Sequence edits in a nanobody directed at a DUF1266 protein

The target is a DUF1266 domain-containing protein from Bacillota.

Target sequence: MSREELTKIIMDLFKTNKSVEAKLNLIFGGEDYGTTLLEKYKKRMYKIFNPSDIVRTGFSLEEAQRALSEFADICDSGRWYGDLALYFAECATDFTMCYGDINEKFYDVLGDAYHDAIVIAGKDEELYQLWKDRLEYILHEFSGFGWGMGDYITEEYYSLPWIEEE

Starting nanobody, numbered sequentially along the chain: EVQLQASGGGFVQPGGSLRLSCAASGSPISRYPVGWFRQAPGKEREFVSAIPIAPGARSYYADSVKGRFTISRDNSKNTVYLQMNSLRAEDTATYYCAPFKIVDGRPEFGYWGQGTQVTVSS

This is the structural model for those sequences.
Amino acid sequence: MSREELTKIIMDLFKTNKSVEAKLNLIFGGEDYGTTLLEKYKKRMYKIFNPSDIVRTGFSLEEAQRALSEFADICDSGRWYGDLALYFAECATDFTMCYGDINEKFYDVLGDAYHDAIVIAGKDEELYQLWKDRLEYILHEFSGFGWGMGDYITEEYYSLPWIEEE
Amino acid sequence: EVQLQASGGGFVQPGGSLRLSCAASGSPISRYPVGWFRQAPGKEREFVSAIPIAPGARSYYADSVKGRFTISRDNSKNTVYLQMNSLRAEDTATYYCAPFKIVDGRPEFGYWGQGTQVTVSS
């Protein structure tokens, strides 16, 4: 396959597929594109967790999960995905503070997103330092919380290699 | 379980104002998101307003009352208020308050108990 044939295939995919377009733009657009795309997904995540009329429209955990998985397809398991996964967990924490206990699936999904952020932060001390206050916010709010979340979040946070023992 | 009692209804002229109270007993109102509903004779219950637990969180209003009604919470008095301004004849109804939970993505409201009558007429 020639370089020209490969280039044509890539350009055709770029023009016809939003996911391919975003991924290529992230590869070539670097930090500025990544930051812009992350903020777009954070706005979408915020709106899902903060609907204008929850009585009429409700809240959809599935829509929030879809936003996260779409972003994962673009960014792979990197710092951009980890930041949005942590934001998902933050939004879910705030939702709990507004409406009280939700259900088991909600907290399983929250915990999975927190875990993903923990794994990524565990490989990069600079990311841990960047995310520290956000990770600790969730830890603090779930202290003593039911559904097993208090114990789970505590275990996850203190699994980080950067944490001094006390 | 928390017991909520609506009060403060009465007769008022169009354009007037009234403040309803939703007082809790048995448990602190600070632990519950609270909603107001109303029902006029021969009509279905209509959502009016809701206030979340967290201070500063966005309150919700039906389109028919936005800009005229304000929901607020005073945890020190164990009470949620509904301030109703610029009242109209169509606001005539029995008003109820109840706690709610999010179930399957939507608020589910507890049993309302007794309401308080608001009558708007000239």
């Amino acid at each position: 396959m020639s370089r020209e044939e490969l280039t044509k295939i890539i350009m055709d995919l770029f023009k016809t597929n939003k996911s391919v377009e975003a991924k290529l733009n992230l590869i070539f657009g670097g930090e500025d594109y990544g930051t812009t795309l992350l903020e777009k997904y954070k706005k979408r995540m915020y709106k899902i967790f903060n609907p204008s009329d929850i009585v009429r429209t409700g809240f959809s955990l599935e829509e929030a999960q879809r936003a996260l998985s779409e972003f994962a397809d673009i960014c792979d398991s990197g710092r951009w995905y980890g930041d949005l996964a942590l934001y998902f967990a933050e939004c879910a924490t705030d939702f709990t503070m507004c409406y009280g206990d939700i259900n088991e699936k909600f907290y399983d999904v929250l915990g999975d997103a927190y875990h993903d952020a923990i794994v990524i932060a565990g490989k990069d001390e600079e990311l841990y330092q960047l995310w520290k206050d956000r990770l600790e916010y969730i830890l603090h709010e779930f202290s003593g919380f039911g559904w097993g979340m208090g114990d789970y979040i505590t275990e996850e946070y203190y699994s980080l290699p950067w944490i001094e023992e006390e | 379980e928390v017991q909520l009692q609506a009060s403060g209804g009465g007769f008022v002229q169009p354009g007037g104002s009234l403040r309803l109270s939703c007082a809790a007993s048995g448990s602190p109102i600070s632990r519950y998101p609270v909603g107001w509903f109303r029902q006029a004779p021969g009509k279905e219950r209509e959502f009016v307003s809701a206030i979340p637990i967290a201070p500063g969180a966005r309150s919700y209003y039906a389109d028919s009352v936005k800009g005229r009604f304000t929901i607020s919470r005073d945890n020190s008095k164990n009470t949620v208020y509904l301030q109703m301004n610029s009242l109209r004849a169509e606001d005539t109804a029995t008003y109820y308050c109840a706690p709610f939970k999010i179930v399957d993505g939507r608020p589910e409201f507890g049993y309302w108990g007794q309401g308080t009558q608001v009558t708007v007429s000239s």

All structures and binding effects described here are computed predictions, not measurements.

1. The first mutant carries A54R in the binder's CDR2, where alanine rests against target C98. It is predicted to bind more tightly than the starting design and becomes the parent sequence, the base for further edits. The arginine lies against target M97 and C98, forms a salt bridge with D94 and hydrogen-bonds to Y137. Its length probably lets it reach partners that alanine cannot.

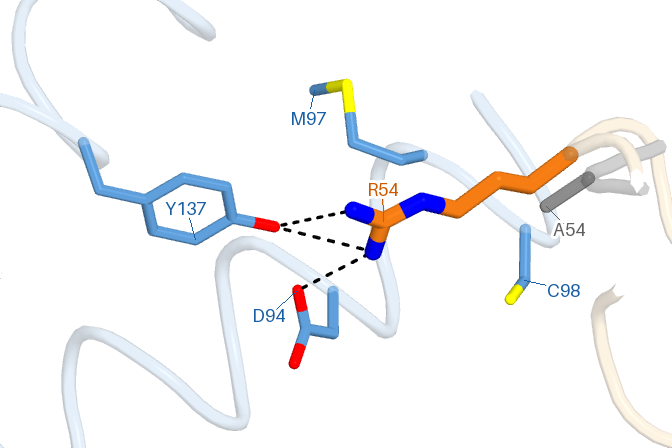
Binder edit A54R, with the old side chain gray, the new one orange, and target D94, M97, C98 and Y137 blue. Dashes in these pictures mark polar contacts in a single prediction; the text follows the consensus of the predictions, so the two can differ.

2. F109S replaces a CDR3 phenylalanine that only grazes target V55. For this mutant, predicted affinity declines sharply. Serine makes no lasting contact with the target. So small a lost contact hardly explains the result; the ring may instead support the shape of the binder's loop.

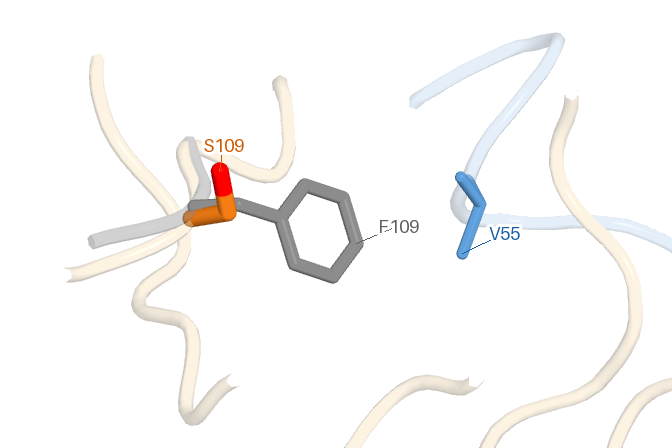
Binder edit F109S beside target V55.

3. F109V puts a branched hydrophobic residue in place of the same ring at the edge of target V55. Swapped into the parent sequence, it severely impairs modelled binding. The complex cannot be modelled reliably, but the serine and valine results together suggest a need for phenylalanine's size or shape.

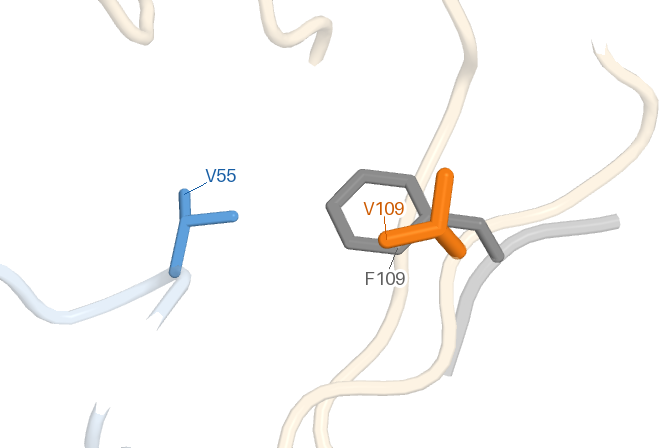
Binder edit F109V beside target V55.

4. I53V/R58K alters CDR2. Binder I53 touches target C98 and Y99 and shares a backbone hydrogen bond with C98, while binder R58 brushes target N50, P51 and S52. With these edits, the binder is expected to grip far less well. V53 retains the C98 contacts but loses Y99, and K58 skims only N50 and S52. Reduced packing may be responsible, although the edits cannot be judged separately.

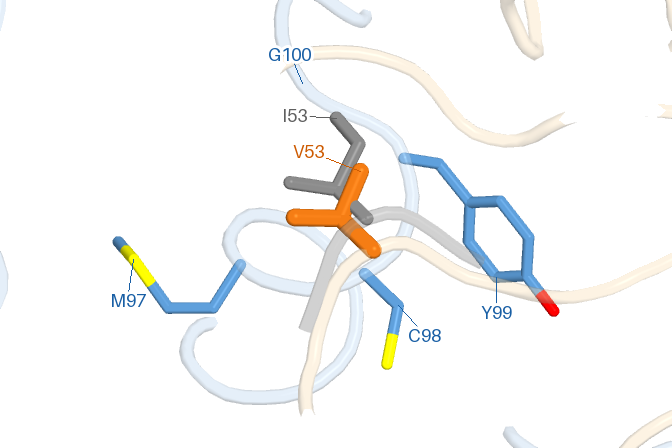
Binder edit I53V with target M97, C98, Y99 and G100.

5. P33N/D104N changes a CDR1 proline lying against target Y99 and a CDR3 aspartate with no stable target partner. Binding is predicted to be tighter, and both edits enter the parent sequence. Binder N33 stays against Y99 and adds a hydrogen bond to its backbone, while binder N104 grazes target N103. Binder R58 gains a bond to the backbone of target S52, and binder Y60 meets target V55. Meanwhile, binder I53 loses its packing against target C98, and binder R54 its links to target D94 and Y137, which therefore seem dispensable. The new hydrogen bonds may explain the gain, but neither edit can be credited alone.

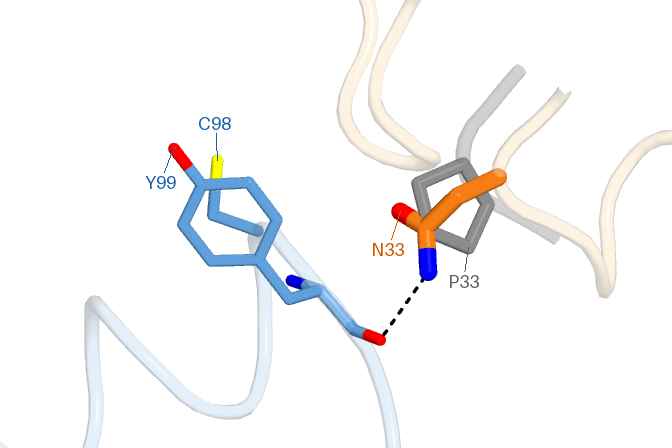
Binder edit P33N with target C98 and Y99.

6. K101R replaces a CDR3 lysine that has no persistent contact with the target. For this mutant, computed affinity holds about steady, and the parent sequence keeps lysine. Arginine just reaches target D101 and I102, apparently too lightly for this exchange of positive residues to matter.

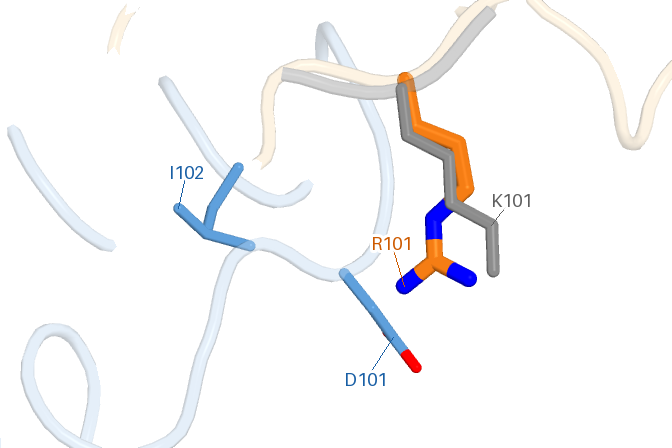
Binder edit K101R with target D101 and I102.

7. G105R/P107D changes a CDR3 glycine, hydrogen-bonded backbone to backbone with target F59, and a proline resting on target V55. Introduced into the parent sequence, the pair greatly impairs predicted binding. R105 lies against target V55 and R56 and bonds to the R56 backbone, but the F59 bond is gone and D107 finds no steady partner. Binder V103 now meets target F59 and F95, while binder I102 leaves F95 and binder R106 loses its bond to target R56. The loop seems to settle into a less favorable position.

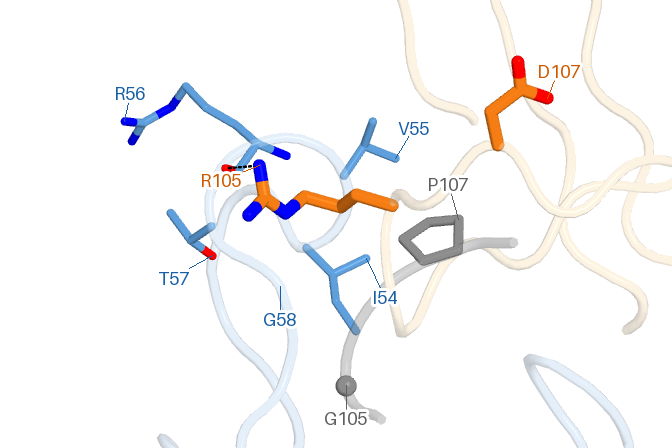
Binder edits G105R/P107D, with the old binder laid onto the new pose, beside target I54, V55, R56, T57 and G58.

8. I53H/G105T alters both loops. Binder I53 contacts target Y99 and bonds to the C98 backbone, and binder G105 bonds to the backbone of target F59. With these edits, the modelled grip is much weaker. No dependable structure emerges, so contacts cannot show which edit is responsible.

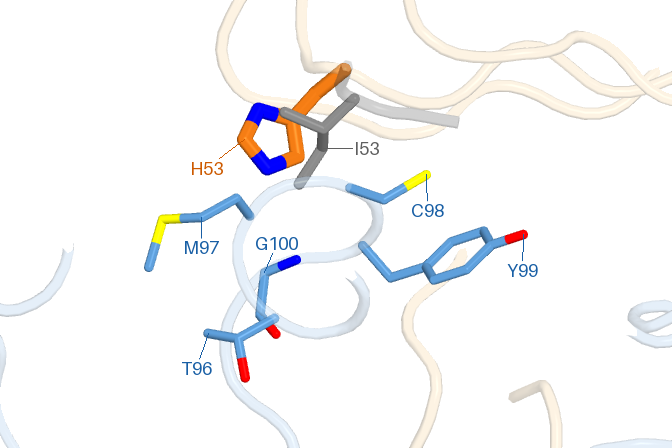
Binder edit I53H with target T96, M97, C98, Y99 and G100.

9. I53V/I102V shortens two binder isoleucines, the first beside target C98 and Y99, the second in CDR3 against target F95 and Y99. The prediction is for far looser binding than with the parent sequence. The binder's placement is uncertain, though trimming both side chains could leave target Y99 poorly covered.

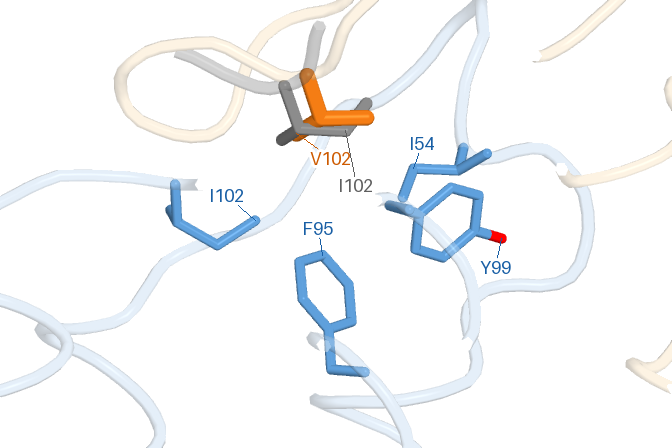
Binder edit I102V with target I54, F95, Y99 and I102.

10. I53T/R58H replaces the isoleucine beside target C98 and Y99 and the arginine that now bonds to the backbone of target P51 and S52. For this mutant, predicted affinity falls steeply. Its contacts cannot be assigned with confidence. Threonine is more polar than isoleucine and histidine shorter than arginine, and either difference could matter.

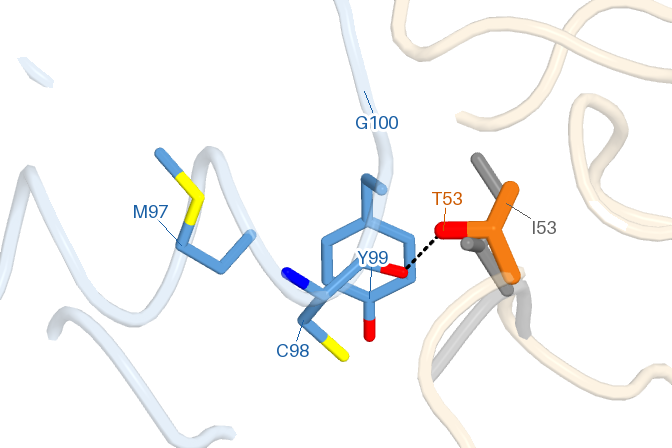
Binder edit I53T with target M97, C98, Y99 and G100.

11. P107D, now alone, replaces the CDR3 proline on target V55. Placed in the parent sequence, it strongly impairs computed binding. Aspartate still touches V55, but binder R106 loses its bond to the backbone of target R56. A charged group probably suits this hydrophobic spot poorly.

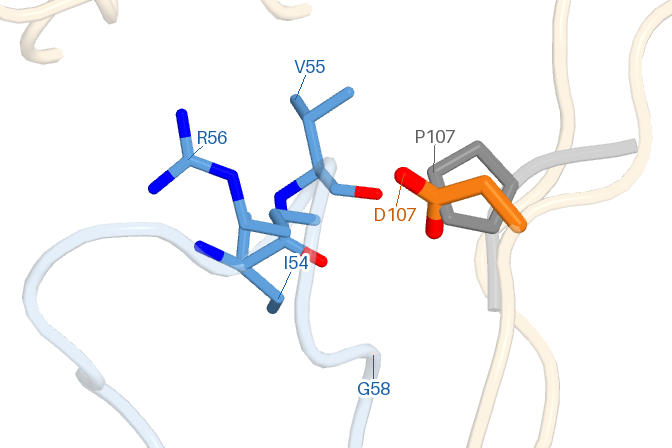
Binder edit P107D with target I54, V55, R56 and G58.

12. I102L moves the branch point of the binder side chain lying against target F95 and Y99. With this edit, the binder is predicted to grip less well. Leucine keeps both contacts and adds target I54, yet the bond from binder R106 to target R56 disappears. The altered shape may shift the loop at a cost greater than the added contact repays.

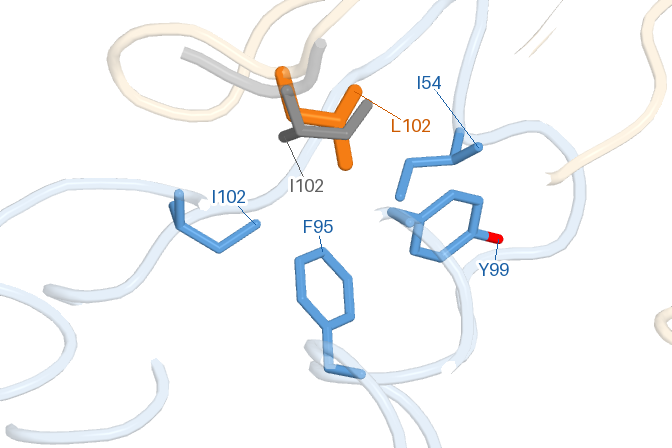
Binder edit I102L with target I54, F95, Y99 and I102.

13. I53A/R106G replaces the isoleucine at target C98 and Y99 and a CDR3 arginine that touches target G58 and bonds to the R56 backbone. Binding is expected to be much looser. No trustworthy arrangement is found; lost packing and a more flexible loop are both possible causes.

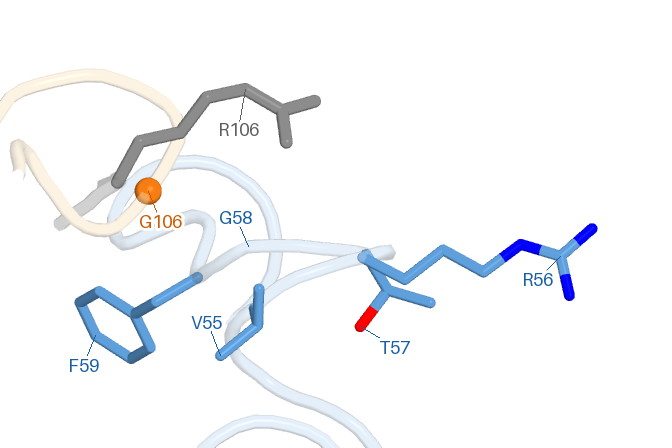
Binder edit R106G with target V55, R56, T57, G58 and F59.

14. G105V adds a branched side chain where the CDR3 backbone bonds to target F59. For this mutant, modelled affinity drops greatly. The F59 bond survives, but neighboring binder R106 loses its bond to target R56. The loop may depend on glycine's small size or backbone freedom.

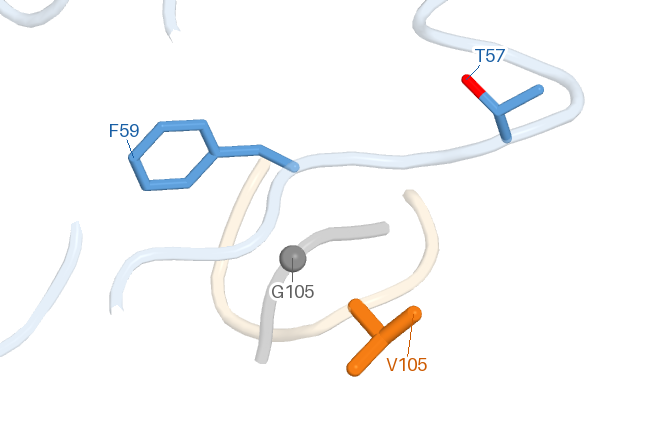
Binder edit G105V with target T57 and F59.

15. I53A/R106Q again changes the isoleucine at target C98 and Y99 and the arginine at target R56 and G58. Swapped into the parent sequence, the pair badly impairs predicted binding. The binding geometry is unresolved. Because this mutant shares I53A with mutant 13, neither shows how much the arginine itself matters.

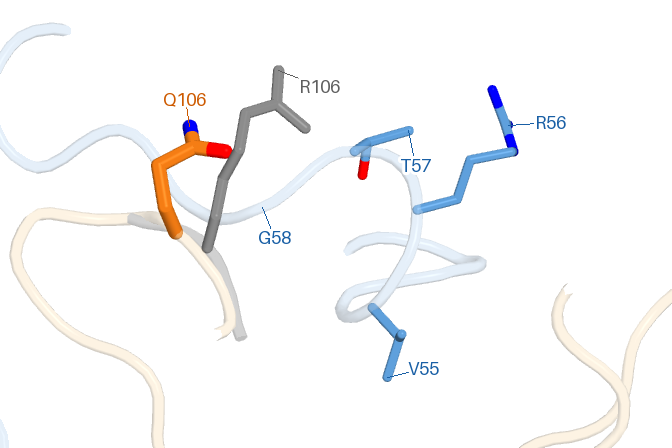
Binder edit R106Q with target V55, R56, T57 and G58.

16. G105P puts a ring into the CDR3 backbone where it bonds to target F59. With this edit, the computed grip is weaker. The bond persists, binder F100 meets target V55, and binder N104 bonds to the backbone of target L61, while binder R58 loses its bond to target S52. These contacts do not clearly explain the decline, which again suggests a preference for glycine.

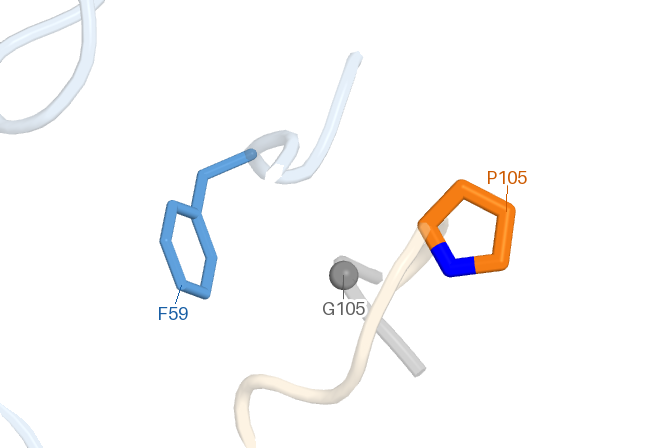
Binder edit G105P beside target F59.

17. F100W/P107V changes two CDR3 residues: a phenylalanine with no consistent target contact in the parent sequence, and the proline on target V55. Binding is predicted to be tighter, and both edits are carried forward. W100 lies against target Y99, and V107 covers target I54 and V55. Binder R106 gains a bond to the backbone of target T57, although binder I53 leaves Y99. Fuller hydrophobic packing is the likely reason, with each edit's share unknown.

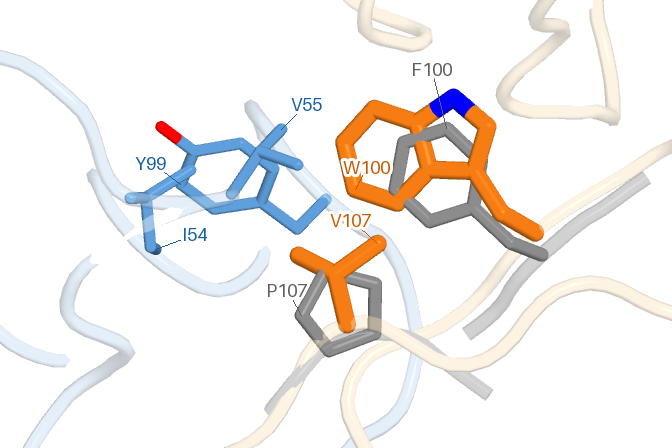
Binder edits F100W/P107V with target I54, V55 and Y99.

18. P52Y/R106Y replaces a CDR2 proline nestled against target C98 and Y99 and the arginine bonded to the backbone of target R56 and T57. For this mutant, expected affinity declines sharply. There is no reliable model of its interface, but crowding at binder position 52 or lost hydrogen bonds at 106 could contribute.

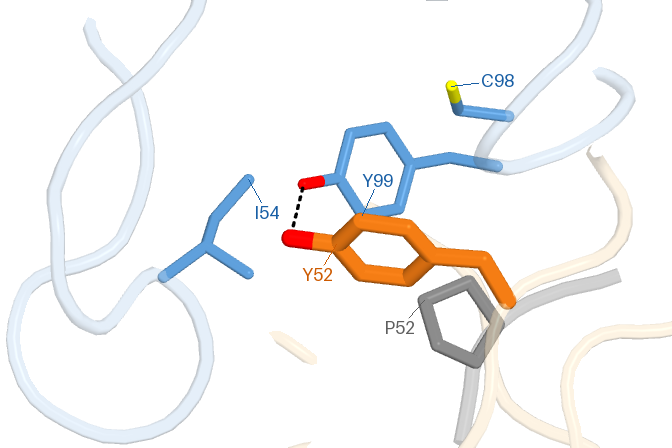
Binder edit P52Y with target I54, C98 and Y99.

The best design is mutant 17, which carries P33N/A54R/F100W/D104N/P107V. It is predicted to bind far better than the starting nanobody, and its interface is modelled with confidence.

Final sequence: EVQLQASGGGFVQPGGSLRLSCAASGSPISRYNVGWFRQAPGKEREFVSAIPIRPGARSYYADSVKGRFTISRDNSKNTVYLQMNSLRAEDTATYYCAPWKIVNGRVEFGYWGQGTQVTVSS

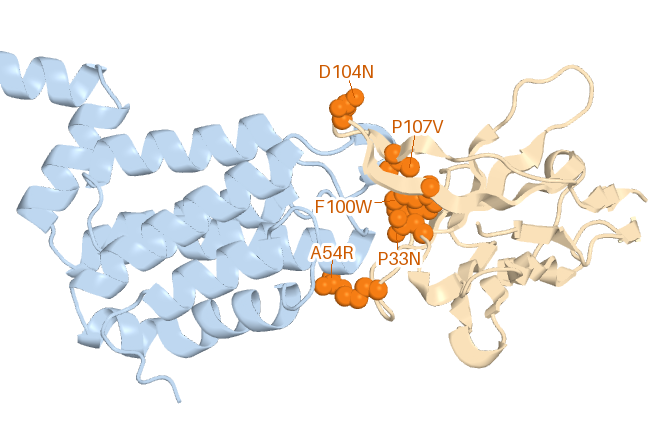
The whole final complex, with the target pale blue, the binder pale orange, and side chains that differ from the start as orange spheres.

The predictions favor a binder that covers two largely hydrophobic patches and surrounds them with hydrogen bonds to the target's backbone. The first is the target helix bearing F95, M97, C98 and Y99. Here the favored binder has a compact proline at 52, isoleucines at 53 and 102, and a long arginine at 54. Hydrogen-bonding N33 and aromatic W100 complete the cover, although each was tested only with a second edit.

The second patch, target I54 and V55, takes nonpolar contacts from binder V107 and framework residues F47 and Y60. Around it, binder R58 bonds to the backbone of target P51 and S52, binder R106 to that of R56 and T57, and binder G105 to that of F59. The predictions favor preserving these bonds, along with the phenylalanine at binder position 109. They argue against replacing the binder's G105 and against aspartate at 107, leucine at 102 or a small residue at 109. Changes to binder P52, I53, R58 and R106 also call for caution, though the evidence against them comes only from paired edits.